# An antibody against the calponin-homology domain of Rho guanine nucleotide exchange factor 7

An arginine projected from a helix of the target, the calponin-homology domain of human Rho guanine nucleotide exchange factor 7, and met four aspartates of the starting antibody Fv. Nearby lay two leucines and a loop phenylalanine.

Target sequence: MNSAEQTVTWLITLGVLESPKKTISDPEGFLQASLKDGVVLCRLLERLLPGTIEKVYPEPRSESECLSNIREFLRGCGASLRLELLFPPSQPPQHLVTTILLSASTFDANDLYQGQNFNKVLSSLVTLNKVTA

Starting antibody: VH: QVQLVQSGAEVKKPGASVKVSCKASGYTRHIRQINWMRQAPGQGLEWMGWIDIHRGYTTYADKFQGRVTFTLDTSISTAYMELSRLRSDDTAVYYCARLDFLPGSIDPVIDIWGQGTLVTVSS VL: DVVMTQSPLSLPVTLGQPASISCRSSQSVVDSDGDNLLHWYLQKPGQSPQLLIYLASNRFSGVPDRFSGSGSGTDFTLKISRVEAEDVGVYYCMQMLPGRITFGQGTKLEIK

The predicted pose of the binder on its target:
Amino acid sequence: MNSAEQTVTWLITLGVLESPKKTISDPEGFLQASLKDGVVLCRLLERLLPGTIEKVYPEPRSESECLSNIREFLRGCGASLRLELLFPPSQPPQHLVTTILLSASTFDANDLYQGQNFNKVLSSLVTLNKVTA
Amino acid sequence: QVQLVQSGAEVKKPGASVKVSCKASGYTRHIRQINWMRQAPGQGLEWMGWIDIHRGYTTYADKFQGRVTFTLDTSISTAYMELSRLRSDDTAVYYCARLDFLPGSIDPVIDIWGQGTLVTVSS
Amino acid sequence: DVVMTQSPLSLPVTLGQPASISCRSSQSVVDSDGDNLLHWYLQKPGQSPQLLIYLASNRFSGVPDRFSGSGSGTDFTLKISRVEAEDVGVYYCMQMLPGRITFGQGTKLEIK
């Protein structure tokens, strides 16, 4: 199972992505399309780090609203990282959490929305999956 | 909008313990930590420590380590501070305060405070 | 711990006149991103503290523009351009470097 298939399966298992009715022939294309409006990403972060996501357009009607959702996900990752750095747990490894959150925040909203560099998005999600498993 | 409402004033004898409650209402998903401070009569503010709501970690200021415990009851959106082996110099107003991110920001601030709970320790 | 030292500790001011409060830290309160982790609070008589200024110089929502903060590193200043009766209370600086929070001793502002 390739990284895109594993990521799709993971997001469905978490309940943040709906299971498709048919077999997926292009897992990467399906994932990019499913994540493009930013809603699934915000649900994912809220599931992993409750209270971090504040403003989401649940049925975005424009590019601007989709990008706003993606940027809210990225802001939430950055906020969680900053919280870990300012208020560290009593024990390391803080660097593991820092590595996860930095990986999740390495892409721009248009890497996802326009598909300019979806590899960054996929790499970030693969990293999140490994550490939360 | 978040509000923090604390339990009422208490009078205790030296050697006893006190447990102050801090109940959150409103949109409580926007509380990252509860910080506890105290203020002795005529004195300044003193930080006692924090409890992280979602990560579950606590940090206590060195002065209070071993005497203070922070707990949560998430079912009723309430944080607790318990201070044991009370002395007369523990007489103070005890405050809980919310730490959260500024809107659209990654910068955390302590912005909302409870009304305070007077604890008097006297024989 | 980072020691925060305020001056003056008592500040009598005539209504309508400016006021200035100094806060010094025993070590730099700048984080790795270059932000000054220094905040200002006002505690009015009989009330809980309220946030005035965050990250040294930013006014919190609802704070009148007569309040301003400045400084960096170890030296910080809170200014009130024209003191009003509602500004009476005790002003605290607070630092939030990782691991610990500390307050200054407080500056009591009174109308003379």

All structures were predicted, and every outcome came from comparing computed interfaces, not from measurement. Antibody residues carry H: (heavy) or L: (light) and are numbered sequentially along each chain; unprefixed residues belong to the target.

The arginine was Arg82, and its hydrophobic neighbours were Leu83, Leu86 and Phe87. Each candidate was built on the incumbent, the best design so far, and its mutations were carried forward only if it took that place.

## H:Pro108→Leu

H:Pro108, in CDR-H3, rested against Arg82 and Leu86. The predicted effect of leucine was neutral. It reached Arg82, Leu83 and Phe87, but the H:Asp107 salt bridge to Arg82 disappeared, perhaps cancelling any benefit.

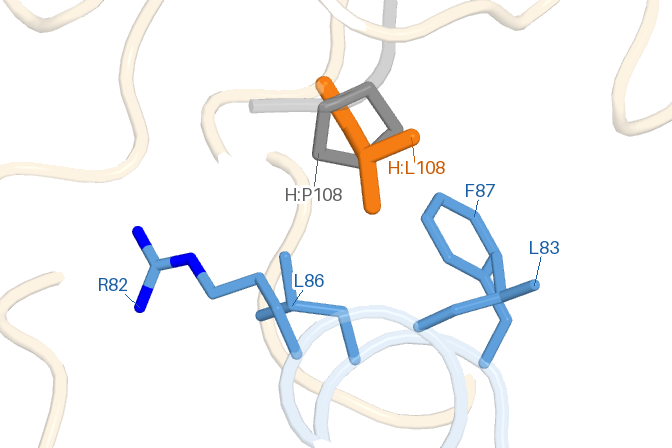
H:Pro108→Leu beside Arg82, Leu83, Leu86 and Phe87, with the old side chain gray, the new orange and target residues blue. Only one of the repeated predictions is pictured each time, with dashes for its possible hydrogen bonds; the text follows the consensus of the predictions, so the two can differ.

## H:His54→Tyr

H:His54, in CDR-H2, touched Pro50 and hydrogen-bonded to its backbone. In the tyrosine mutant, predicted binding was preserved. The ring lay against Pro50 and Gly51 without that bond, apparently an even exchange.

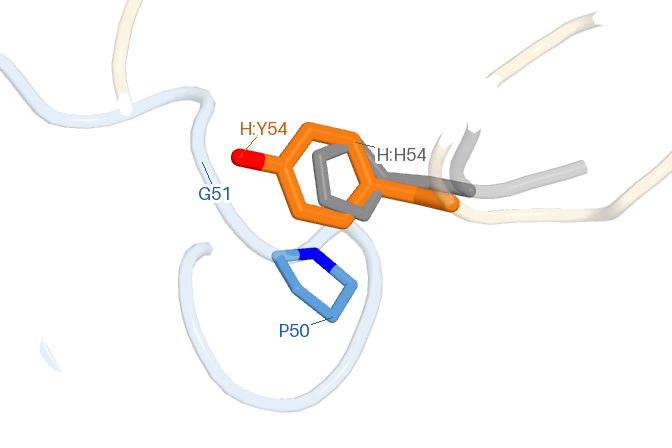
H:His54→Tyr beside Pro50 and Gly51.

## L:Asp33→Tyr

L:Asp33, in CDR-L1, formed a salt bridge with Arg82. With tyrosine there, the target was predicted to be held more tightly, and this candidate became the incumbent. Tyrosine packed against Arg82. With three other aspartates nearby, a ring covering the arginine probably offered more than a fourth charge.

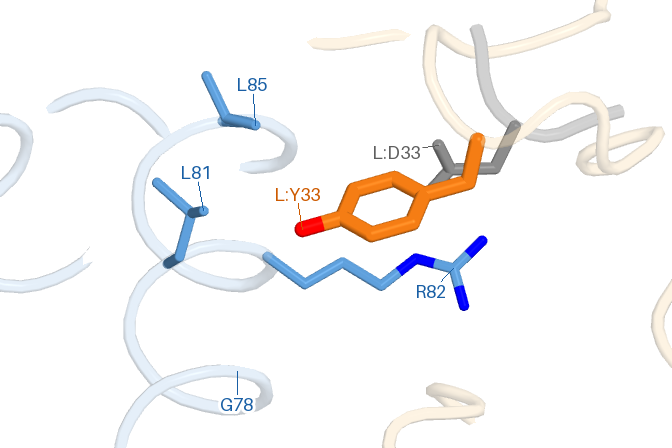
L:Asp33→Tyr beside Gly78, Leu81, Arg82 and Leu85.

## H:Ile34→Val/H:Pro108→Phe

H:Ile34, in CDR-H1, had no lasting target contact, while H:Pro108 touched Arg82 and Leu86. The predicted outcome was a loss of affinity. Phenylalanine met Arg82 and Leu83, but backbone hydrogen bonds from H:Ile106 to Arg82 and from L:Gly99 to Leu86 vanished. The ring may have crowded the interface, although the valine could also have contributed.

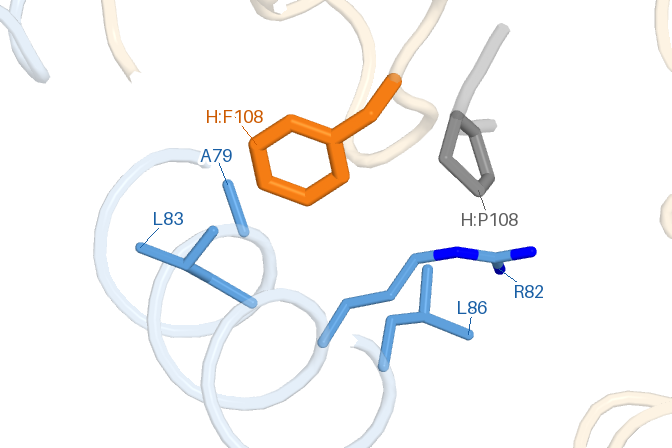
H:Pro108→Phe beside Ala79, Arg82, Leu83 and Leu86.

## H:Trp50→Tyr

H:Trp50, in CDR-H2, lay against Phe87. Tyrosine yielded a slightly tighter predicted binder, the new incumbent. It kept that contact, and L:Pro98 reached Pro88, suggesting that the smaller ring let the target loop settle differently.

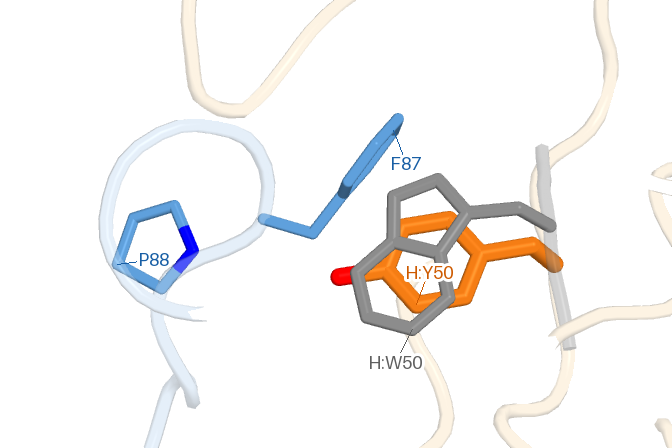
H:Trp50→Tyr beside Phe87 and Pro88.

## H:Gln33→Tyr

H:Gln33, in CDR-H1, also touched Phe87. The computed effect of tyrosine was unfavorable for binding. It contacted Leu83 and Phe87, while H:Arg55 lost its packing against Leu83 and Glu84. The large ring may have displaced its neighbours.

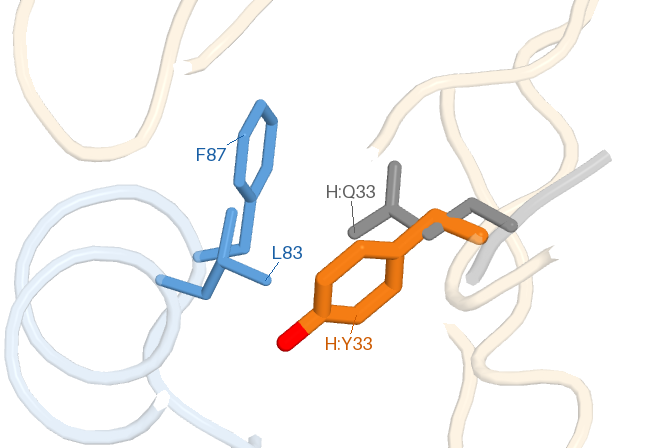
H:Gln33→Tyr beside Leu83 and Phe87.

## H:Gln33→Leu/H:Asp52→Arg

H:Gln33 met Phe87, and H:Asp52, in CDR-H2, grazed Leu83. Predicted binding was slightly enhanced in the double mutant, which became the incumbent. Leucine offered Phe87 a nonpolar partner. Arginine contacted Leu83, bonded to the Phe87 backbone and took over the Glu84 salt bridge from H:Arg55. This comparison could not apportion the credit.

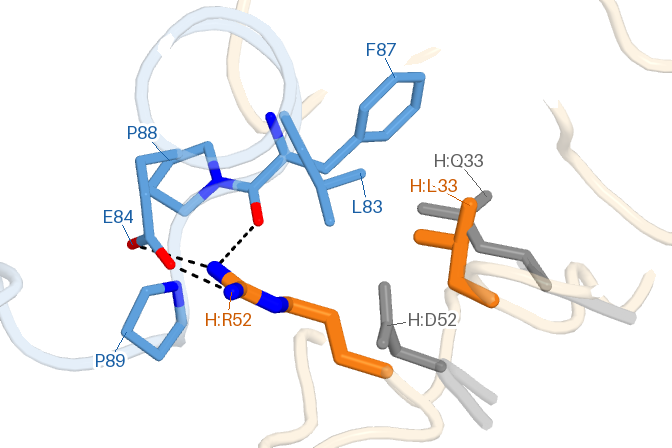
H:Gln33→Leu/H:Asp52→Arg beside Leu83, Glu84 and Phe87.

## L:Gly99→Leu

L:Gly99, in CDR-L3, shared a backbone hydrogen bond with Leu86. With leucine, the target was expected to be held about as tightly. Packing against Pro88 replaced the bond and may have compensated for it.

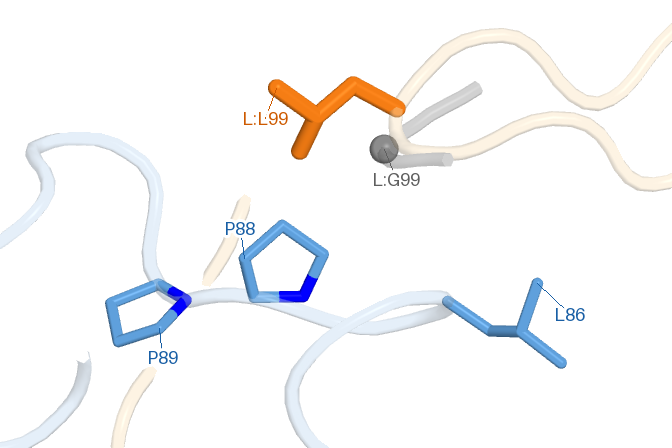
L:Gly99→Leu beside Leu86, Pro88 and Pro89.

## H:Ile106→Leu

H:Ile106, in CDR-H3, covered Gly78, Ala79 and Arg82, and its backbone bonded to Arg82. The prediction for leucine was a loss of affinity. It kept the bond and the two small partners but no longer packed against Arg82, suggesting that isoleucine's branching fitted this helix face better.

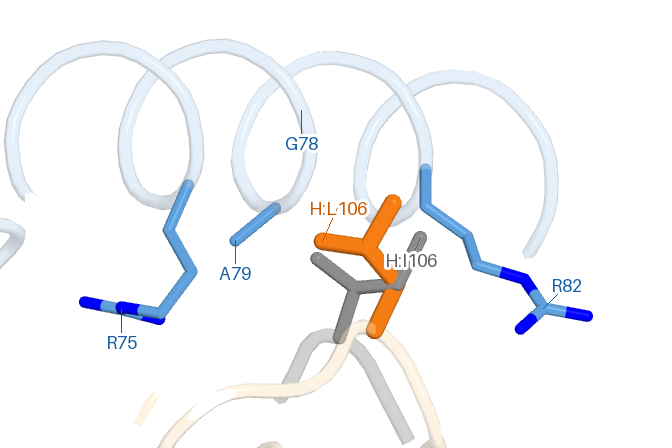
H:Ile106→Leu beside Arg75, Gly78, Ala79 and Arg82.

## H:Arg29→Tyr

H:Arg29, in CDR-H1, formed a salt bridge with Glu46. Tyrosine yielded a binder predicted to match the incumbent. Contacts with Pro50 and Gly51 seemingly made up for the lost charge pair.

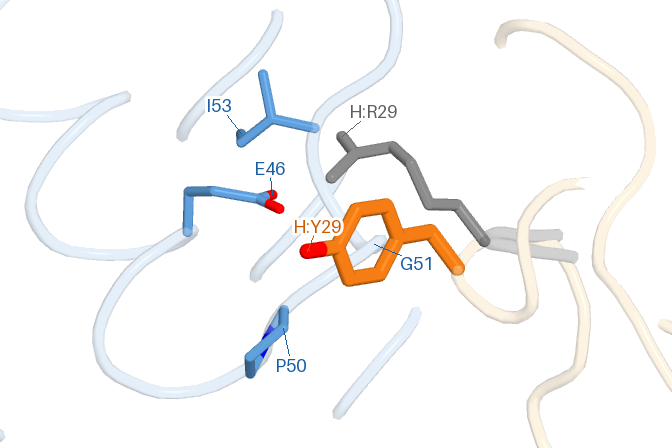
H:Arg29→Tyr beside Glu46, Pro50, Gly51 and Ile53.

## H:Arg32→Pro/H:Pro108→Leu/L:Pro98→Gln

H:Arg32, in CDR-H1, touched Leu83 and bonded to the Gly51 backbone. H:Pro108 met Arg82 and Leu86, and L:Pro98, in CDR-L3, met Leu85 and Leu86. The combined effect was predicted to be slightly unfavorable. H:Pro32 kept only Leu83, H:Leu108 contacted Arg82, Leu83 and Phe87, and L:Gln98 merely brushed Leu86. The lost bond and thinner cover of Leu86 may have mattered, but no single mutation could be blamed.

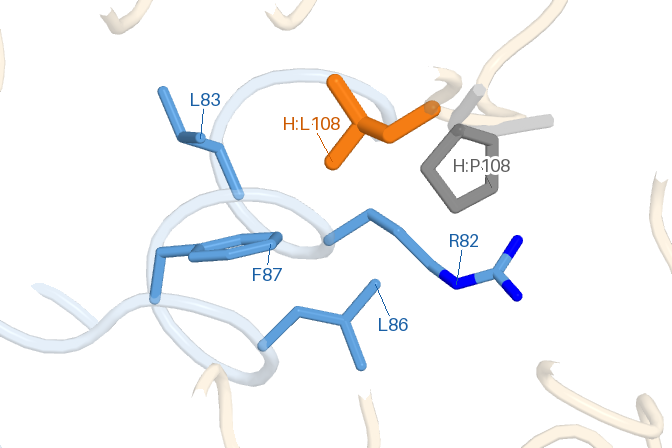
H:Pro108→Leu beside Arg82, Leu83, Leu86 and Phe87.

## H:Tyr50→Trp

H:Tyr50 now packed against Phe87 and Pro88 and bonded to both backbones. Modelled binding was preserved in the tryptophan mutant. Only the Phe87 packing remained, implying that the hydroxyl's bonds added little and that tyrosine's earlier edge was marginal.

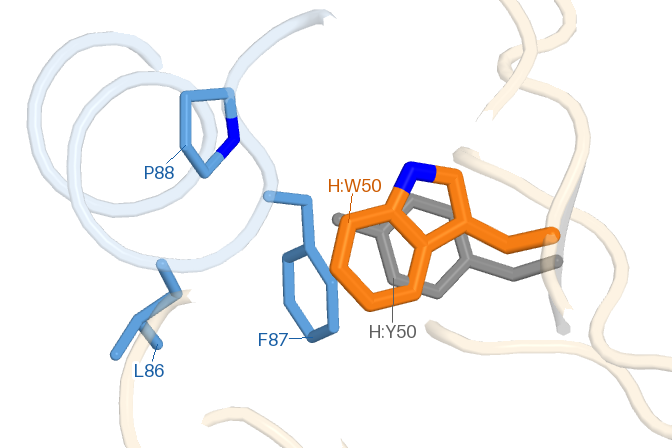
H:Tyr50→Trp beside Leu86, Phe87 and Pro88.

## L:Tyr33→Asp

L:Tyr33 lay against Arg82 and Leu85. With aspartate restored, the prediction was that the target would probably be held more weakly. Aspartate regained its salt bridge to Arg82 as H:Asp107 lost its own, consistent with carboxylates competing for one arginine.

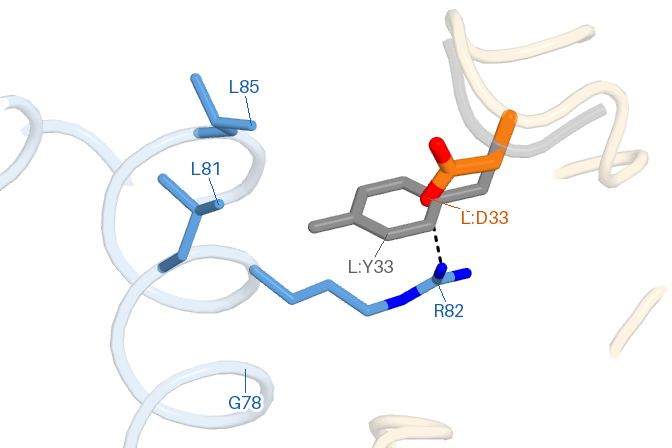
L:Tyr33→Asp beside Gly78, Leu81, Arg82 and Leu85.

## H:Leu102→Lys/H:Ile110→Leu

In CDR-H3, H:Leu102 skimmed Glu54 and H:Ile110 had no persistent target partner. The predicted outcome was essentially no change in affinity. Neither replacement engaged the target steadily, the likely reason that both were tolerated.

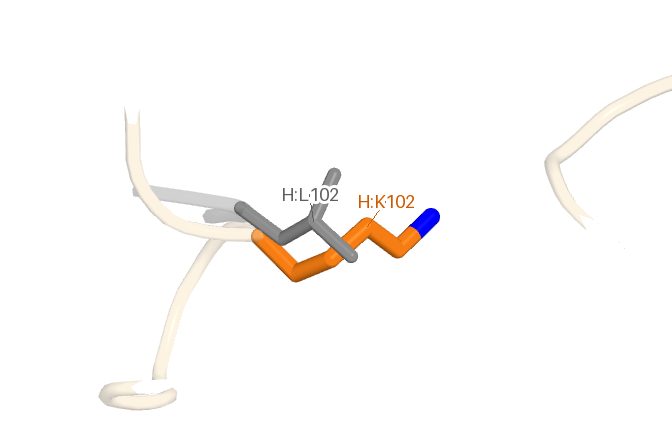
H:Leu102→Lys, with no target residue near enough to be drawn.

## H:Arg52→Asp

H:Arg52 engaged Leu83, the charge of Glu84 and the Phe87 backbone. Aspartate yielded a binder computed to be equivalent to the incumbent, although it scarcely reached Leu83. The arginine's contacts thus seemed dispensable, hinting that H:Leu33 had supplied the pair's earlier small gain.

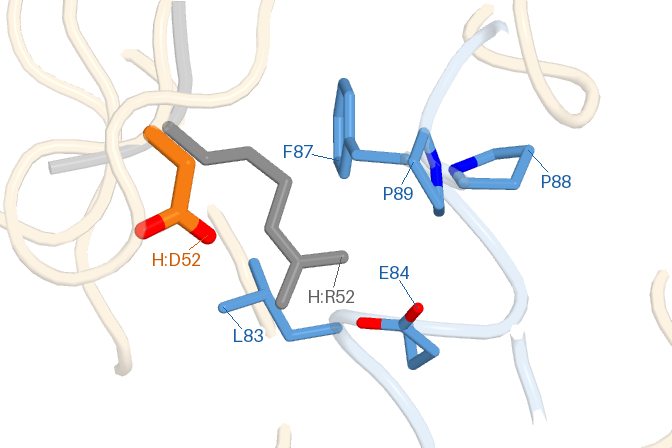
H:Arg52→Asp beside Leu83, Glu84 and Phe87.

## H:Tyr50→Trp/L:Pro98→Lys

H:Tyr50 held Phe87 and Pro88, while L:Pro98 touched Leu85 and Leu86. The modelled effect on binding was neutral. Tryptophan retained Phe87, and lysine made only glancing contact with Leu86. The contacts did not explain why the losses cost so little.

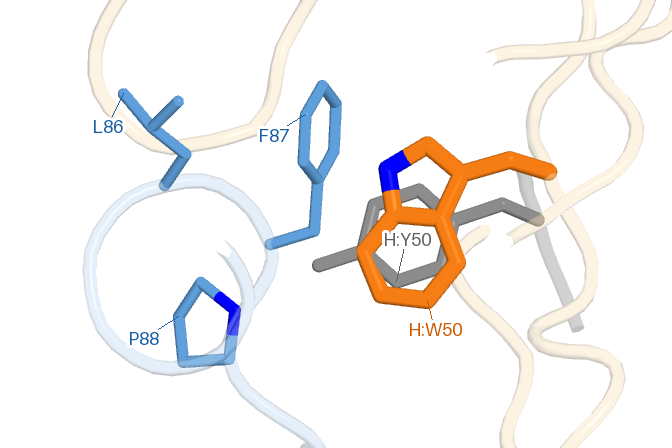
H:Tyr50→Trp beside Leu86, Phe87 and Pro88.

## L:Pro98→Gln

L:Pro98 rested on Leu85 and Leu86. The glutamine mutant preserved predicted binding. It hardly touched either leucine, so that packing was either minor or offset by new H:Tyr57 contacts with Gln91 and Gln94.

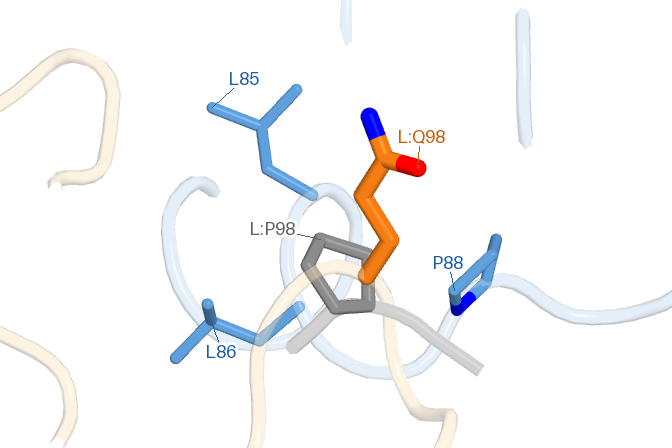
L:Pro98→Gln beside Leu85, Leu86 and Pro88.

## H:His30→Arg

H:His30, in CDR-H1, made no sustained target contact. With arginine, the target was expected to be held about equally tightly. A salt bridge formed with Glu54, but such pairs often barely repay the cost of shedding water, as may have happened here.

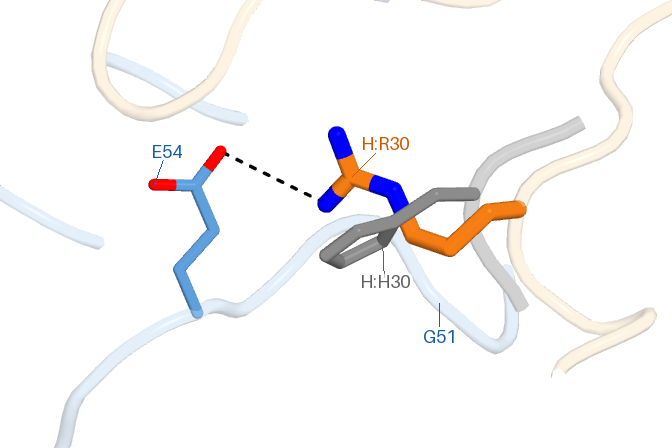
H:His30→Arg beside Gly51 and Glu54.

## H:Leu33→Gly/H:Tyr50→Phe/H:His54→Tyr

H:Leu33 touched Phe87, H:Tyr50 held Phe87 and Pro88, and H:His54 now lay against Leu49. The predicted outcome was a gain of affinity, and this candidate became the incumbent. Glycine made no steady contact, phenylalanine packed against Leu83 and Phe87, and tyrosine stayed on Leu49. Framework residue H:Trp47 reached Phe87, and H:Thr59 bonded to that residue's backbone. Removing a side chain and a hydroxyl may have let Phe87 sit deeper, although the three contributions were not separated.

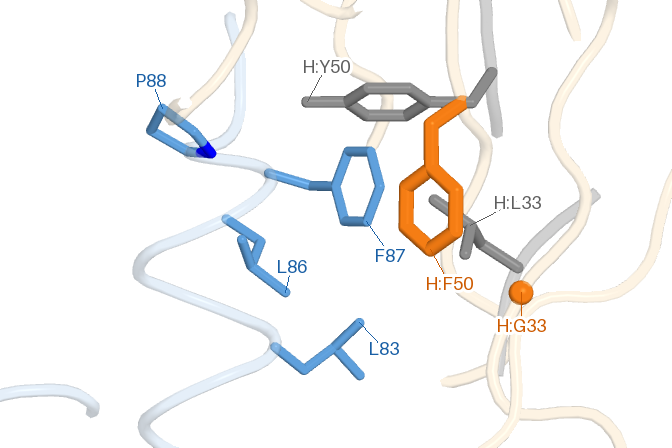
H:Leu33→Gly/H:Tyr50→Phe beside Leu83, Leu86, Phe87 and Pro88.

## The resulting antibody

That candidate was the best overall and ranked far above the start, with a moderately confident predicted interface. It differed from the start by H:Gln33→Gly/H:Trp50→Phe/H:Asp52→Arg/H:His54→Tyr/L:Asp33→Tyr.

Final antibody: VH: QVQLVQSGAEVKKPGASVKVSCKASGYTRHIRGINWMRQAPGQGLEWMGFIRIYRGYTTYADKFQGRVTFTLDTSISTAYMELSRLRSDDTAVYYCARLDFLPGSIDPVIDIWGQGTLVTVSS VL: DVVMTQSPLSLPVTLGQPASISCRSSQSVVDSYGDNLLHWYLQKPGQSPQLLIYLASNRFSGVPDRFSGSGSGTDFTLKISRVEAEDVGVYYCMQMLPGRITFGQGTKLEIK

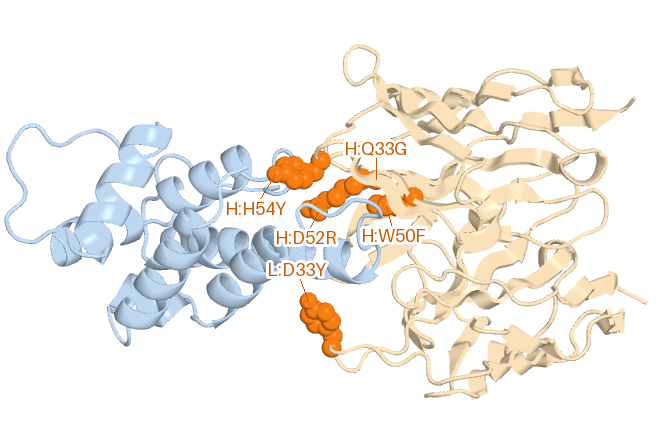
The final complex, with the target pale blue, the antibody pale orange and side chains that differ from the start as orange spheres.

## What the target wants from a binder

At Arg82, the predictions favored a mixture of charge and packing. H:Asp107, L:Asp31 and L:Asp35 supplied salt bridges, while aromatic L:Tyr33, β-branched H:Ile106 and compact H:Pro108 enclosed the side chain. H:Phe101 covered Ala79, Arg82 and Leu83 on the same helix.

At Phe87, they favored a roomy, largely hydrophobic pocket, with an aromatic ring at H:50 and a lining of H:Trp47, H:Leu99, L:Met96 and L:Ile101. The best combination included phenylalanine at H:50 and glycine at H:33.

The changes to avoid were tyrosine at H:33, leucine at H:106, probably aspartate at L:33, and possibly phenylalanine at H:108 or proline at H:32, both tested only alongside other mutations. Making or breaking salt bridges to Glu46, Glu54 or Glu84 did little for predicted affinity.